# Substitutions in a minibinder against a galactitol-specific PTS IIB component

Target, the galactitol-specific IIB component of a PTS system from Eubacteriales (possibly one domain of it): MESKKVLICCANGVATSTFVAMKCKNKFKEMGITAEVSTCTSLEVKSKAQRMKPDLIISNVGKSIKVPEGIPVVYGVNLLSGREMDATWDEILEHLNK

Starting binder, 94 residues: MVMEVIKMAMKLAKKMSSKSARKLIRALRKVRIFVDNPDDVEEDDYLNLSKEFSEIAKGFEGKNKQAAFLTQFFVEFNQEMAIEKREEREARNN

Backbone model:
């Protein structure tokens, strides 16, 4: 079974992406989803997405980021704030389950 | 998750007696209010609170790594919430 690739994008630091990545890894393990979770900053996201070609980008810096066409982007900050969390998880899992 | 980080940071700050710790406690109460009342919070409110946490984090550098890291979490969290509010506003206006 081929592993899915998830890229988490944060602003200038790594504190929130660390918590988002941890939350994602725990959720994927609970659901039995095999996924590689990587993090980057907004400055790196374009070039890293071009190299990695992730199945999903979880962005803590909005959806206006410039990434390769065809890669879905979801708001990661909802996983931290708790706002619309169920809908956010549904969106994430839909993109990963195909 | 933010409530868990608030609880951790509050517990840590309450064991300290520094000026930075008192500032952190006040700022944490503000972020709790924002989380409880998100529709009442605007982009600039988040940006201003992020700046407040950024100054607090400087007070912990070289003194308490855990406090600095947890404070940095709120610097980033408020910046990220500000971006979400800006994008929500722009989506409504289009």
């Amino acid at each position: 079974m081929e592993s899915k690739k998830v890229l988490i994008c944060c602003a200038n630091g790594v504190a929130t992406s660390t918590f988002v990545a941890m939350k994602c890894k725990n959720k994927f393990k609970e659901m039995g989803i095999t996924a590689e979770v990587s993090t980057c900053t907004s400055l790196e996201v374009k070039s890293k997405a071009q190299r990695m070609k992730p199945d999903l980008i979880i962005s803590n810096v909005g959806k206006s980021i410039k990434v390769p066409e065809g890669i879905p982007v979801v708001y990661g900050v909802n996983l931290l704030s708790g706002r619309e969390m169920d809908a956010t998880w549904d969106e994430i899992l839909e993109h990963l389950n195909k | 998750m933010v409530m868990e980080v608030i609880k951790m940071a509050m517990k840590l700050a309450k064991k300290m007696s520094s000026k930075s710790a008192r500032k952190l406690i006040r700022a944490l109460r503000k972020v709790r209010i924002f989380v409880d009342n998100p529709d009442d919070v605007e982009e600039d409110d988040y940006l201003n609170l992020s700046k407040e946490f950024s100054e607090i984090a400087k007070g912990f550098e070289g003194k308490n790594k855990q406090a600095a890291f947890l404070t940095q979490f709120f610097v980033e969290f408020n910046q990220e919430m500000a971006i979400e509010k800006r994008e929500e506003r722009e989506a409504r206006n289009n």

The site includes the target's helical A15, T16, F19, V77, L80 and S81, strand residue Y75, and loops carrying N60–S64 and G82–E84. The binder meets it mainly through helix 4, with further contacts from its N-terminus.

All structures and binding effects here are model predictions, not experimental findings. Each variant is made from, and compared with, the best design so far, called the template.

## E88R

With E88R, the binder is predicted to grip the target better. On helix 4, E88 only grazes target R83, whereas arginine forms a salt bridge with target E84, a likely source of the gain. The binder's own E84 also picks up target Y75. This variant becomes the template.

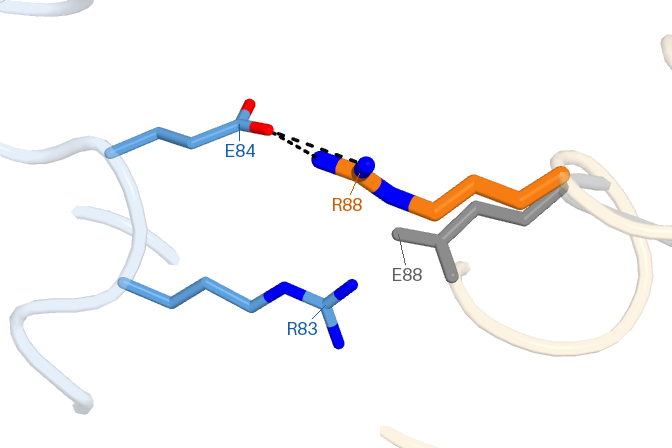
E88R near target R83 and E84, with the old side chain gray, the new one orange and target residues blue. Only one of the repeated predictions is pictured each time, with dashes for its possible hydrogen bonds; a bond that most other predictions lack is treated as absent in the text.

## M1E+E84F

Against the template, M1E+E84F is predicted to make a better binder. Position 1 trades target F19 and L80 for M85. F84 keeps the packing on target Y75 and V77 while removing a negative charge near target E84. That relief may explain the gain, though the substitutions are not separated. Both are carried forward.

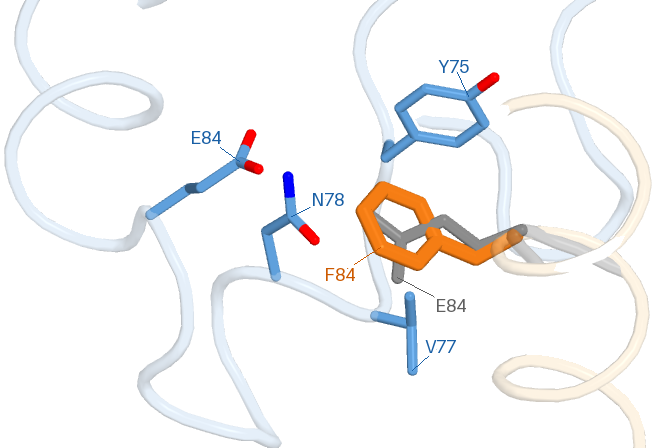
E84F beside target Y75, V77, N78 and E84.

## Q72E+F77N

In terms of predicted binding, Q72E+F77N is a large step backward, and no reliable pose emerges. In the template's helix 4, Q72 skims target G13 and A15, while F77 rests on target V77, L80 and S81. A small polar asparagine probably suits that largely nonpolar patch poorly, but the added charge at 72 may contribute.

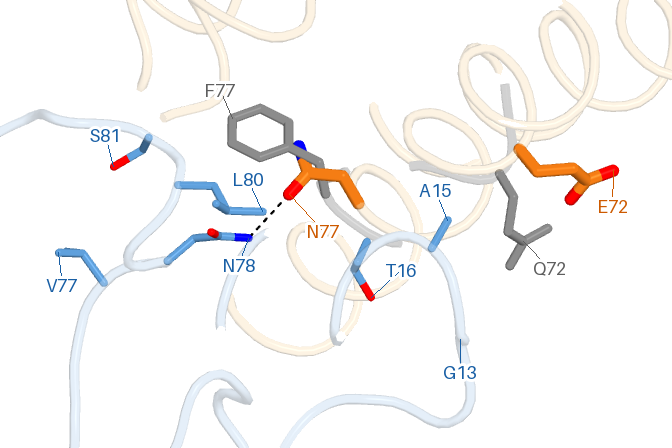
F77N and Q72E with target G13, A15, V77, L80 and S81.

## F69Q+F77L

F69Q+F77L seems to hurt predicted binding badly. F69, on helix 4, lies against target A15 and F19, but glutamine finds no stable contact. L77 reaches only target L80, giving up V77 and S81. Binder F84 gains target N78 and binder E80 loses V77. Reduced hydrophobic coverage at either substituted position could be responsible.

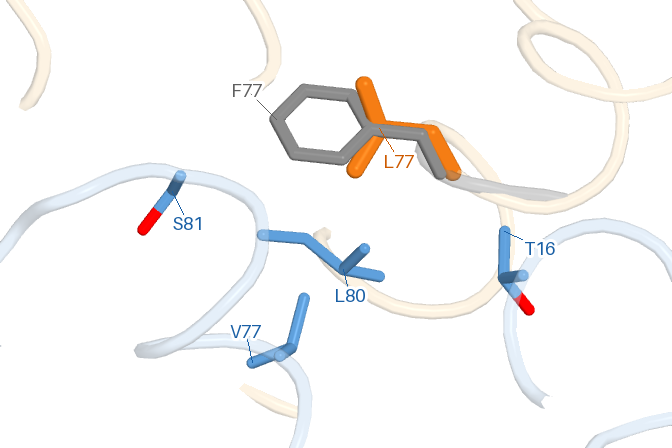
F77L facing target T16, V77, L80 and S81.

## F84E+R88E

The computed verdict on F84E+R88E is reduced binding. Position 84 keeps target V77 but loses Y75, and position 88 loses its salt bridge. Binder F77 and E80 also slip off target V77. Restoring two acids near target E84 is plausibly unfavorable.

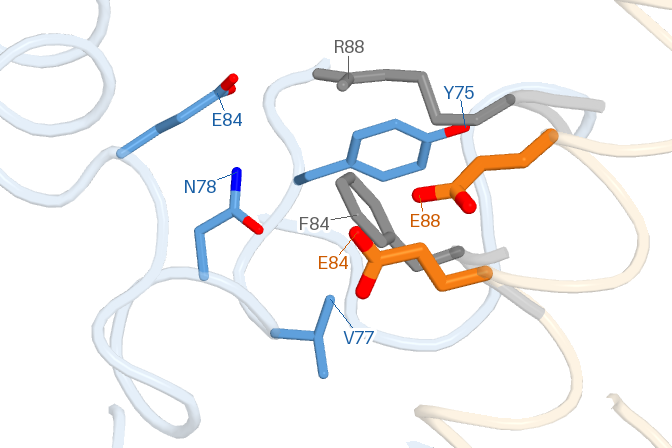
F84E and R88E with target Y75, V77, N78 and E84.

## E1M+R88E

With E1M+R88E, the modelled grip is worse. Methionine leaves target M85 for F19, K23 and L80. E88 forms a salt bridge with target R83, but now has target E84 as a like-charged neighbor. That repulsion may outweigh the new pairing, although E1M could share the cost.

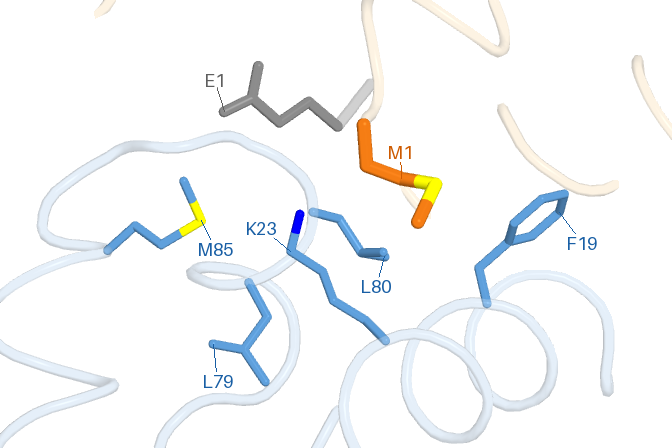
E1M among target F19, K23, L80 and M85.

## E42P

Against the template, E42P is predicted to leave binding about the same. Neither residue at this loop position keeps contact with the target, which fits the lack of effect. The template retains E42.

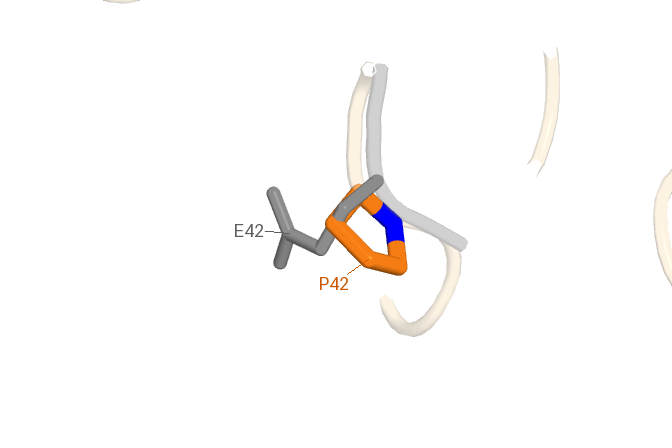
E42P, with no target residue close enough to draw.

## E1Q+E80V

For expected binding, E1Q+E80V is a major setback. Q1 leaves target M85, hydrogen-bonds to K23 and touches G82. On helix 4, E80 hydrogen-bonds to target T16 and packs against T16, N60 and V77, while valine reaches only V77 and L80. Binder D39 also loses its salt bridge with target R83, and binder F77 and M81 lose V77. The missing T16 bond is one possible cause among several.

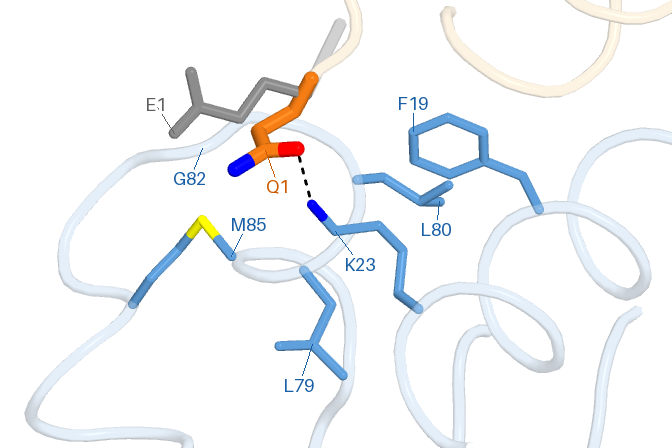
E1Q near target K23, G82 and M85.

## P38G

P38G seems to matter little for predicted binding. The loop proline leans on target R83 and glycine scarcely reaches it, so this contact appears dispensable. The template is unchanged.

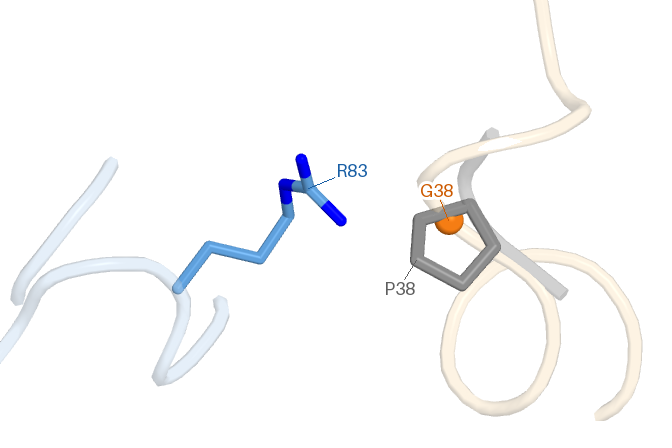
P38G next to target R83.

## E76I+E80A

The modelled verdict on E76I+E80A is sharply reduced binding, with no dependable pose. In the template, E76 on helix 4 hydrogen-bonds to the backbone of target V14, A15 and T16, and to the T16 side chain. Backbone NH groups at the start of a helix make a natural carboxylate site. Neither new side chain can hydrogen-bond, so the pair probably removes the polar anchoring around target T16.

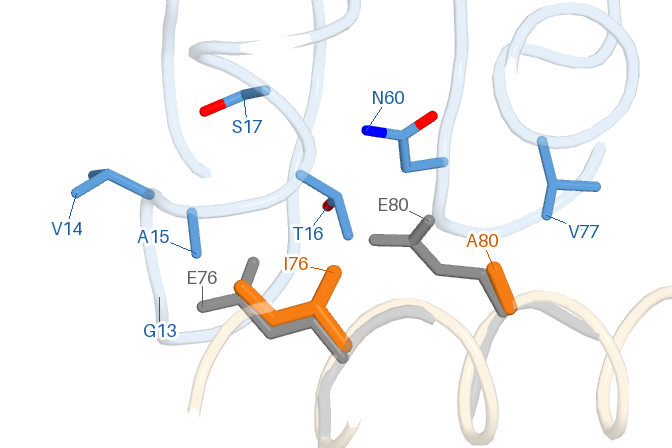
E76I and E80A, laid onto the template's pose, with target V14, A15, T16 and N60.

## V2Y+E80H

With V2Y+E80H, the binder is expected to hold the target far less well. Y2, on helix 1, keeps the backbone hydrogen bond to target L80 and adds S81. H80 retains the glutamate's partners, including the T16 hydrogen bond, and adds target C10 and a hydrogen bond to the N60 backbone. These contacts do not explain the loss.

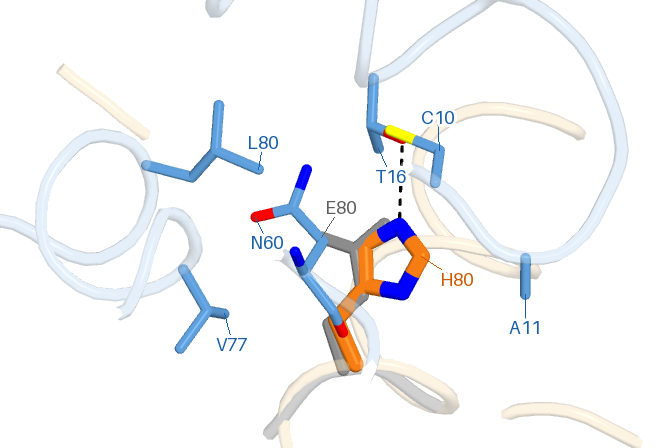
E80H among target C10, T16, N60 and V77.

## E1M+F84A

Relative to the template, E1M+F84A is predicted to give a much poorer binder. M1 again moves from target M85 to F19, K23 and L80. A84 loses target Y75 and hardly reaches V77. Leaving that surface uncovered is the likelier cause, since methionine keeps ample contact.

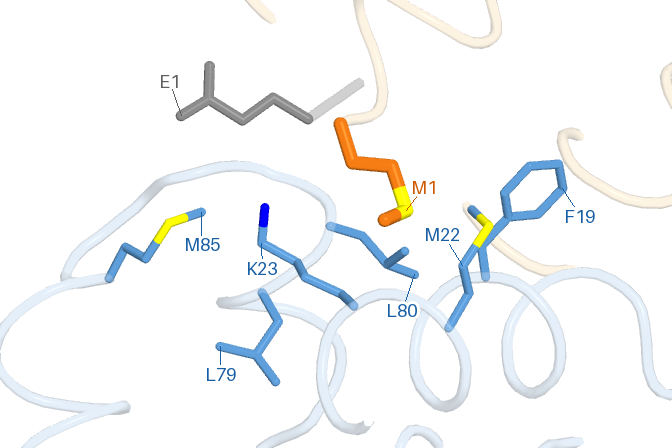
E1M with target F19, M22, K23, L80 and M85.

## F69E

In computed binding, F69E is a long way behind the template. The ring's packing on target A15 and F19 disappears, and glutamate makes no lasting contact in its place. As a single substitution, this points to a need for nonpolar bulk at 69.

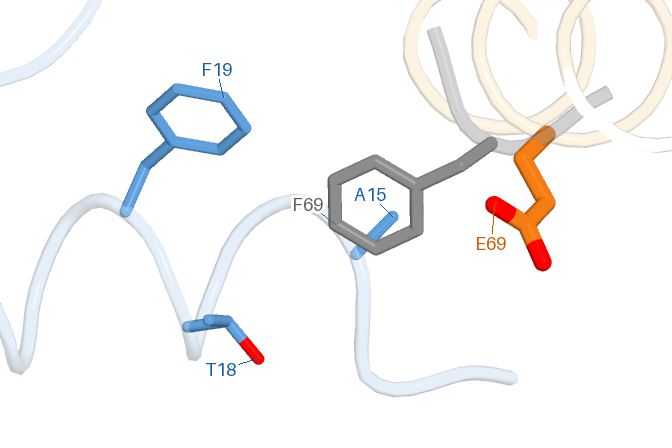
F69E opposite target A15, T18 and F19.

## P38G+D39F

P38G+D39F appears to help binding in the model. G38 again has little contact with target R83. Its loop neighbor exchanges the D39 salt bridge with R83 for phenylalanine packing on target S81, and binder F84 gains target N78. Since P38G alone is about neutral, D39F probably drives the gain, perhaps because packing is worth more here than a peripheral ion pair. Both enter the template.

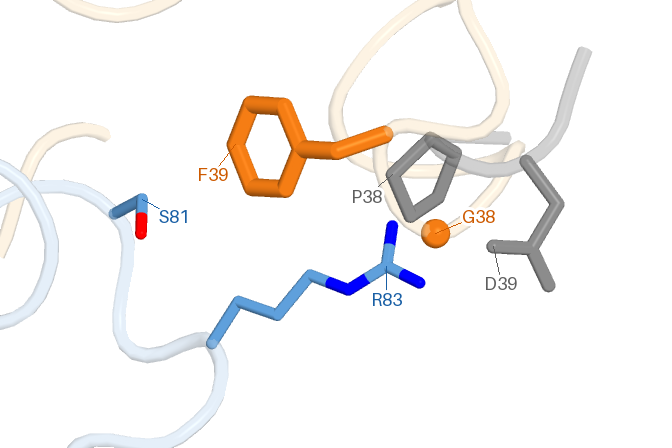
D39F and P38G by target S81 and R83, with the old binder laid onto the new pose.

## E1M+F84Q

The predicted verdict on E1M+F84Q is roughly unchanged binding. M1 once more swaps target M85 for F19, K23 and L80. Q84 gives up target V77 but stays on Y75 and hydrogen-bonds to N78, while binder E87 loses its packing on Y75. This suggests that position 84 can do without a ring if the side chain is long and uncharged. The template keeps E1 and F84.

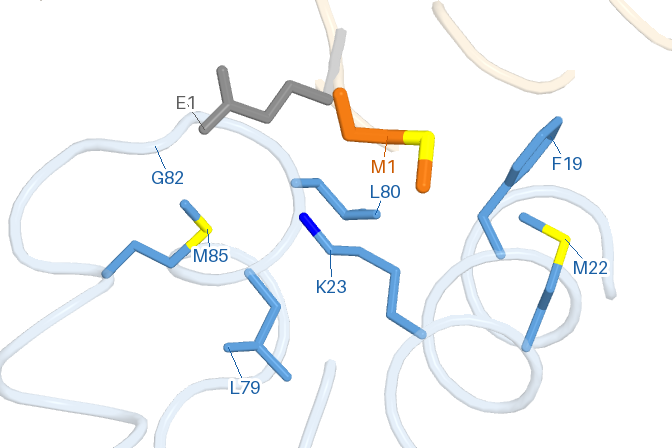
E1M beside target F19, K23, L80, G82 and M85.

## G38K+E80F

With G38K+E80F, the predicted hold on the target is much weaker. K38 gains a backbone hydrogen bond to target R83. F80 spreads onto target C10, A11 and V61 in addition to the glutamate's partners, but cannot hydrogen-bond to T16. A bulky neutral ring may be a poor match for this partly polar pocket, though K38 could contribute.

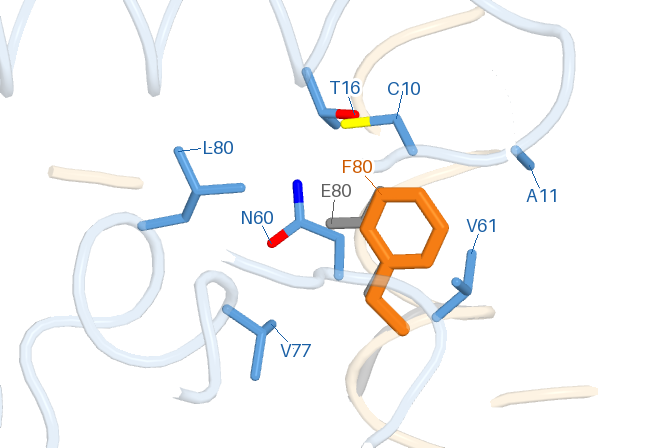
E80F among target C10, A11, T16, N60, V61 and V77.

## F69R+E80D

Compared with the template, F69R+E80D is expected to yield a far poorer binder. Arginine loses F69's packing on target A15, T18 and F19. The shorter D80 still hydrogen-bonds to target T16 and touches N60, but misses V77. Binder F77 loses target V77 and S81, and binder E1 loses M85. Given F69E, position 69 could account for the drop, so aspartate's own cost is unclear.

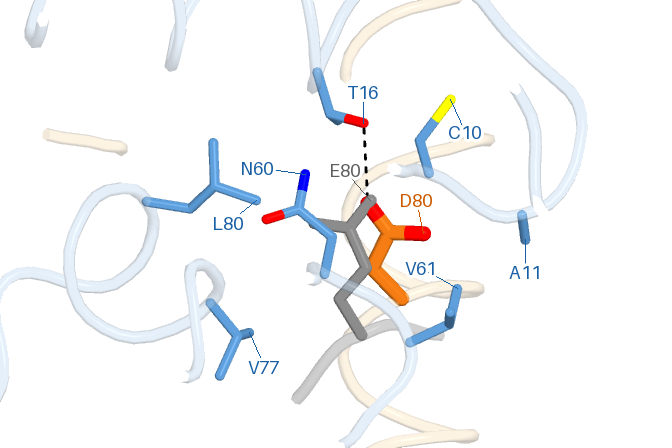
E80D with target T16, N60 and V77.

## F69N

For modelled binding, F69N is a step backward. Asparagine holds none of the ring's contacts with target A15, T18 and F19, and binder E80 loses target V77. Even an uncharged polar residue seems a poor replacement here.

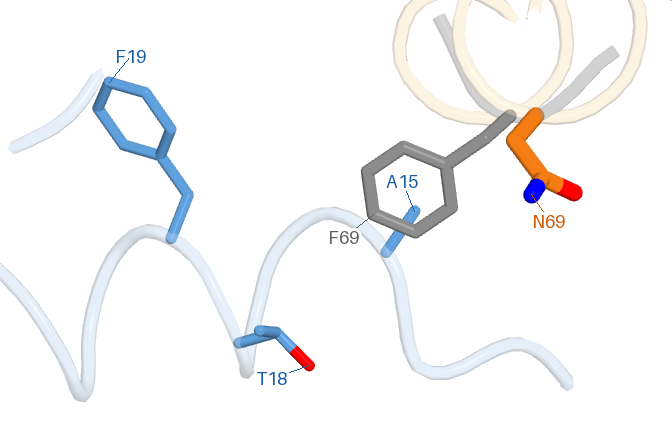
F69N across from target A15, T18 and F19.

## The resulting design

The best design carries M1E+P38G+D39F+E84F+E88R. It is predicted to bind far better than the starting binder, with a confidently modelled interface.

Final sequence: EVMEVIKMAMKLAKKMSSKSARKLIRALRKVRIFVDNGFDVEEDDYLNLSKEFSEIAKGFEGKNKQAAFLTQFFVEFNQEMAIFKRERREARNN

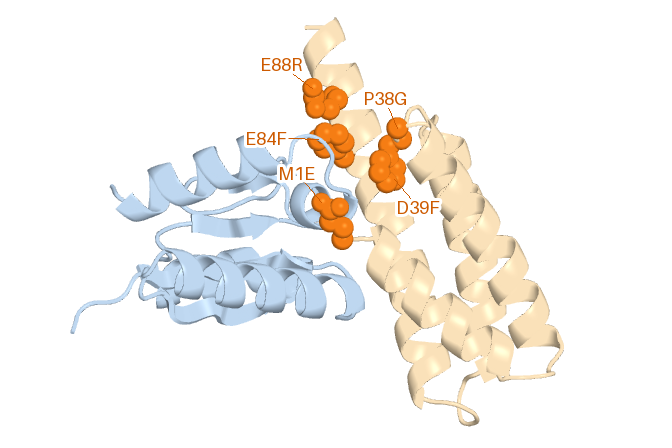
The final complex, with the target pale blue, the binder pale orange and side chains that differ from the start as orange spheres.

## What the predictions favor against this target

The predictions favor a hydrophobic face on helix 4, with binder F69 and F73 over target A15 and F19, and binder F77 over target V77, L80 and S81. Every polar or charged replacement at 69 fares worse. The evidence at 77 comes only from paired substitutions, and F73 is untested.

They also favor keeping binder E76 at the target's V14–T16 backbone and binder E80 at target T16. Neither is changed alone, but every variant lacking E80 does far worse, even with added contacts or the T16 hydrogen bond intact. This suggests that both charge and reach matter.

Toward the helix end, the model prefers a long uncharged residue at binder 84, phenylalanine or apparently glutamine, against target Y75, and arginine at binder 88 to pair with target E84. Acids at these two positions, and alanine at 84, are best avoided. In the binder's loops, phenylalanine at 39 is favored against target S81, while 38 tolerates glycine, 42 tolerates proline, and position 1 shows no clear preference.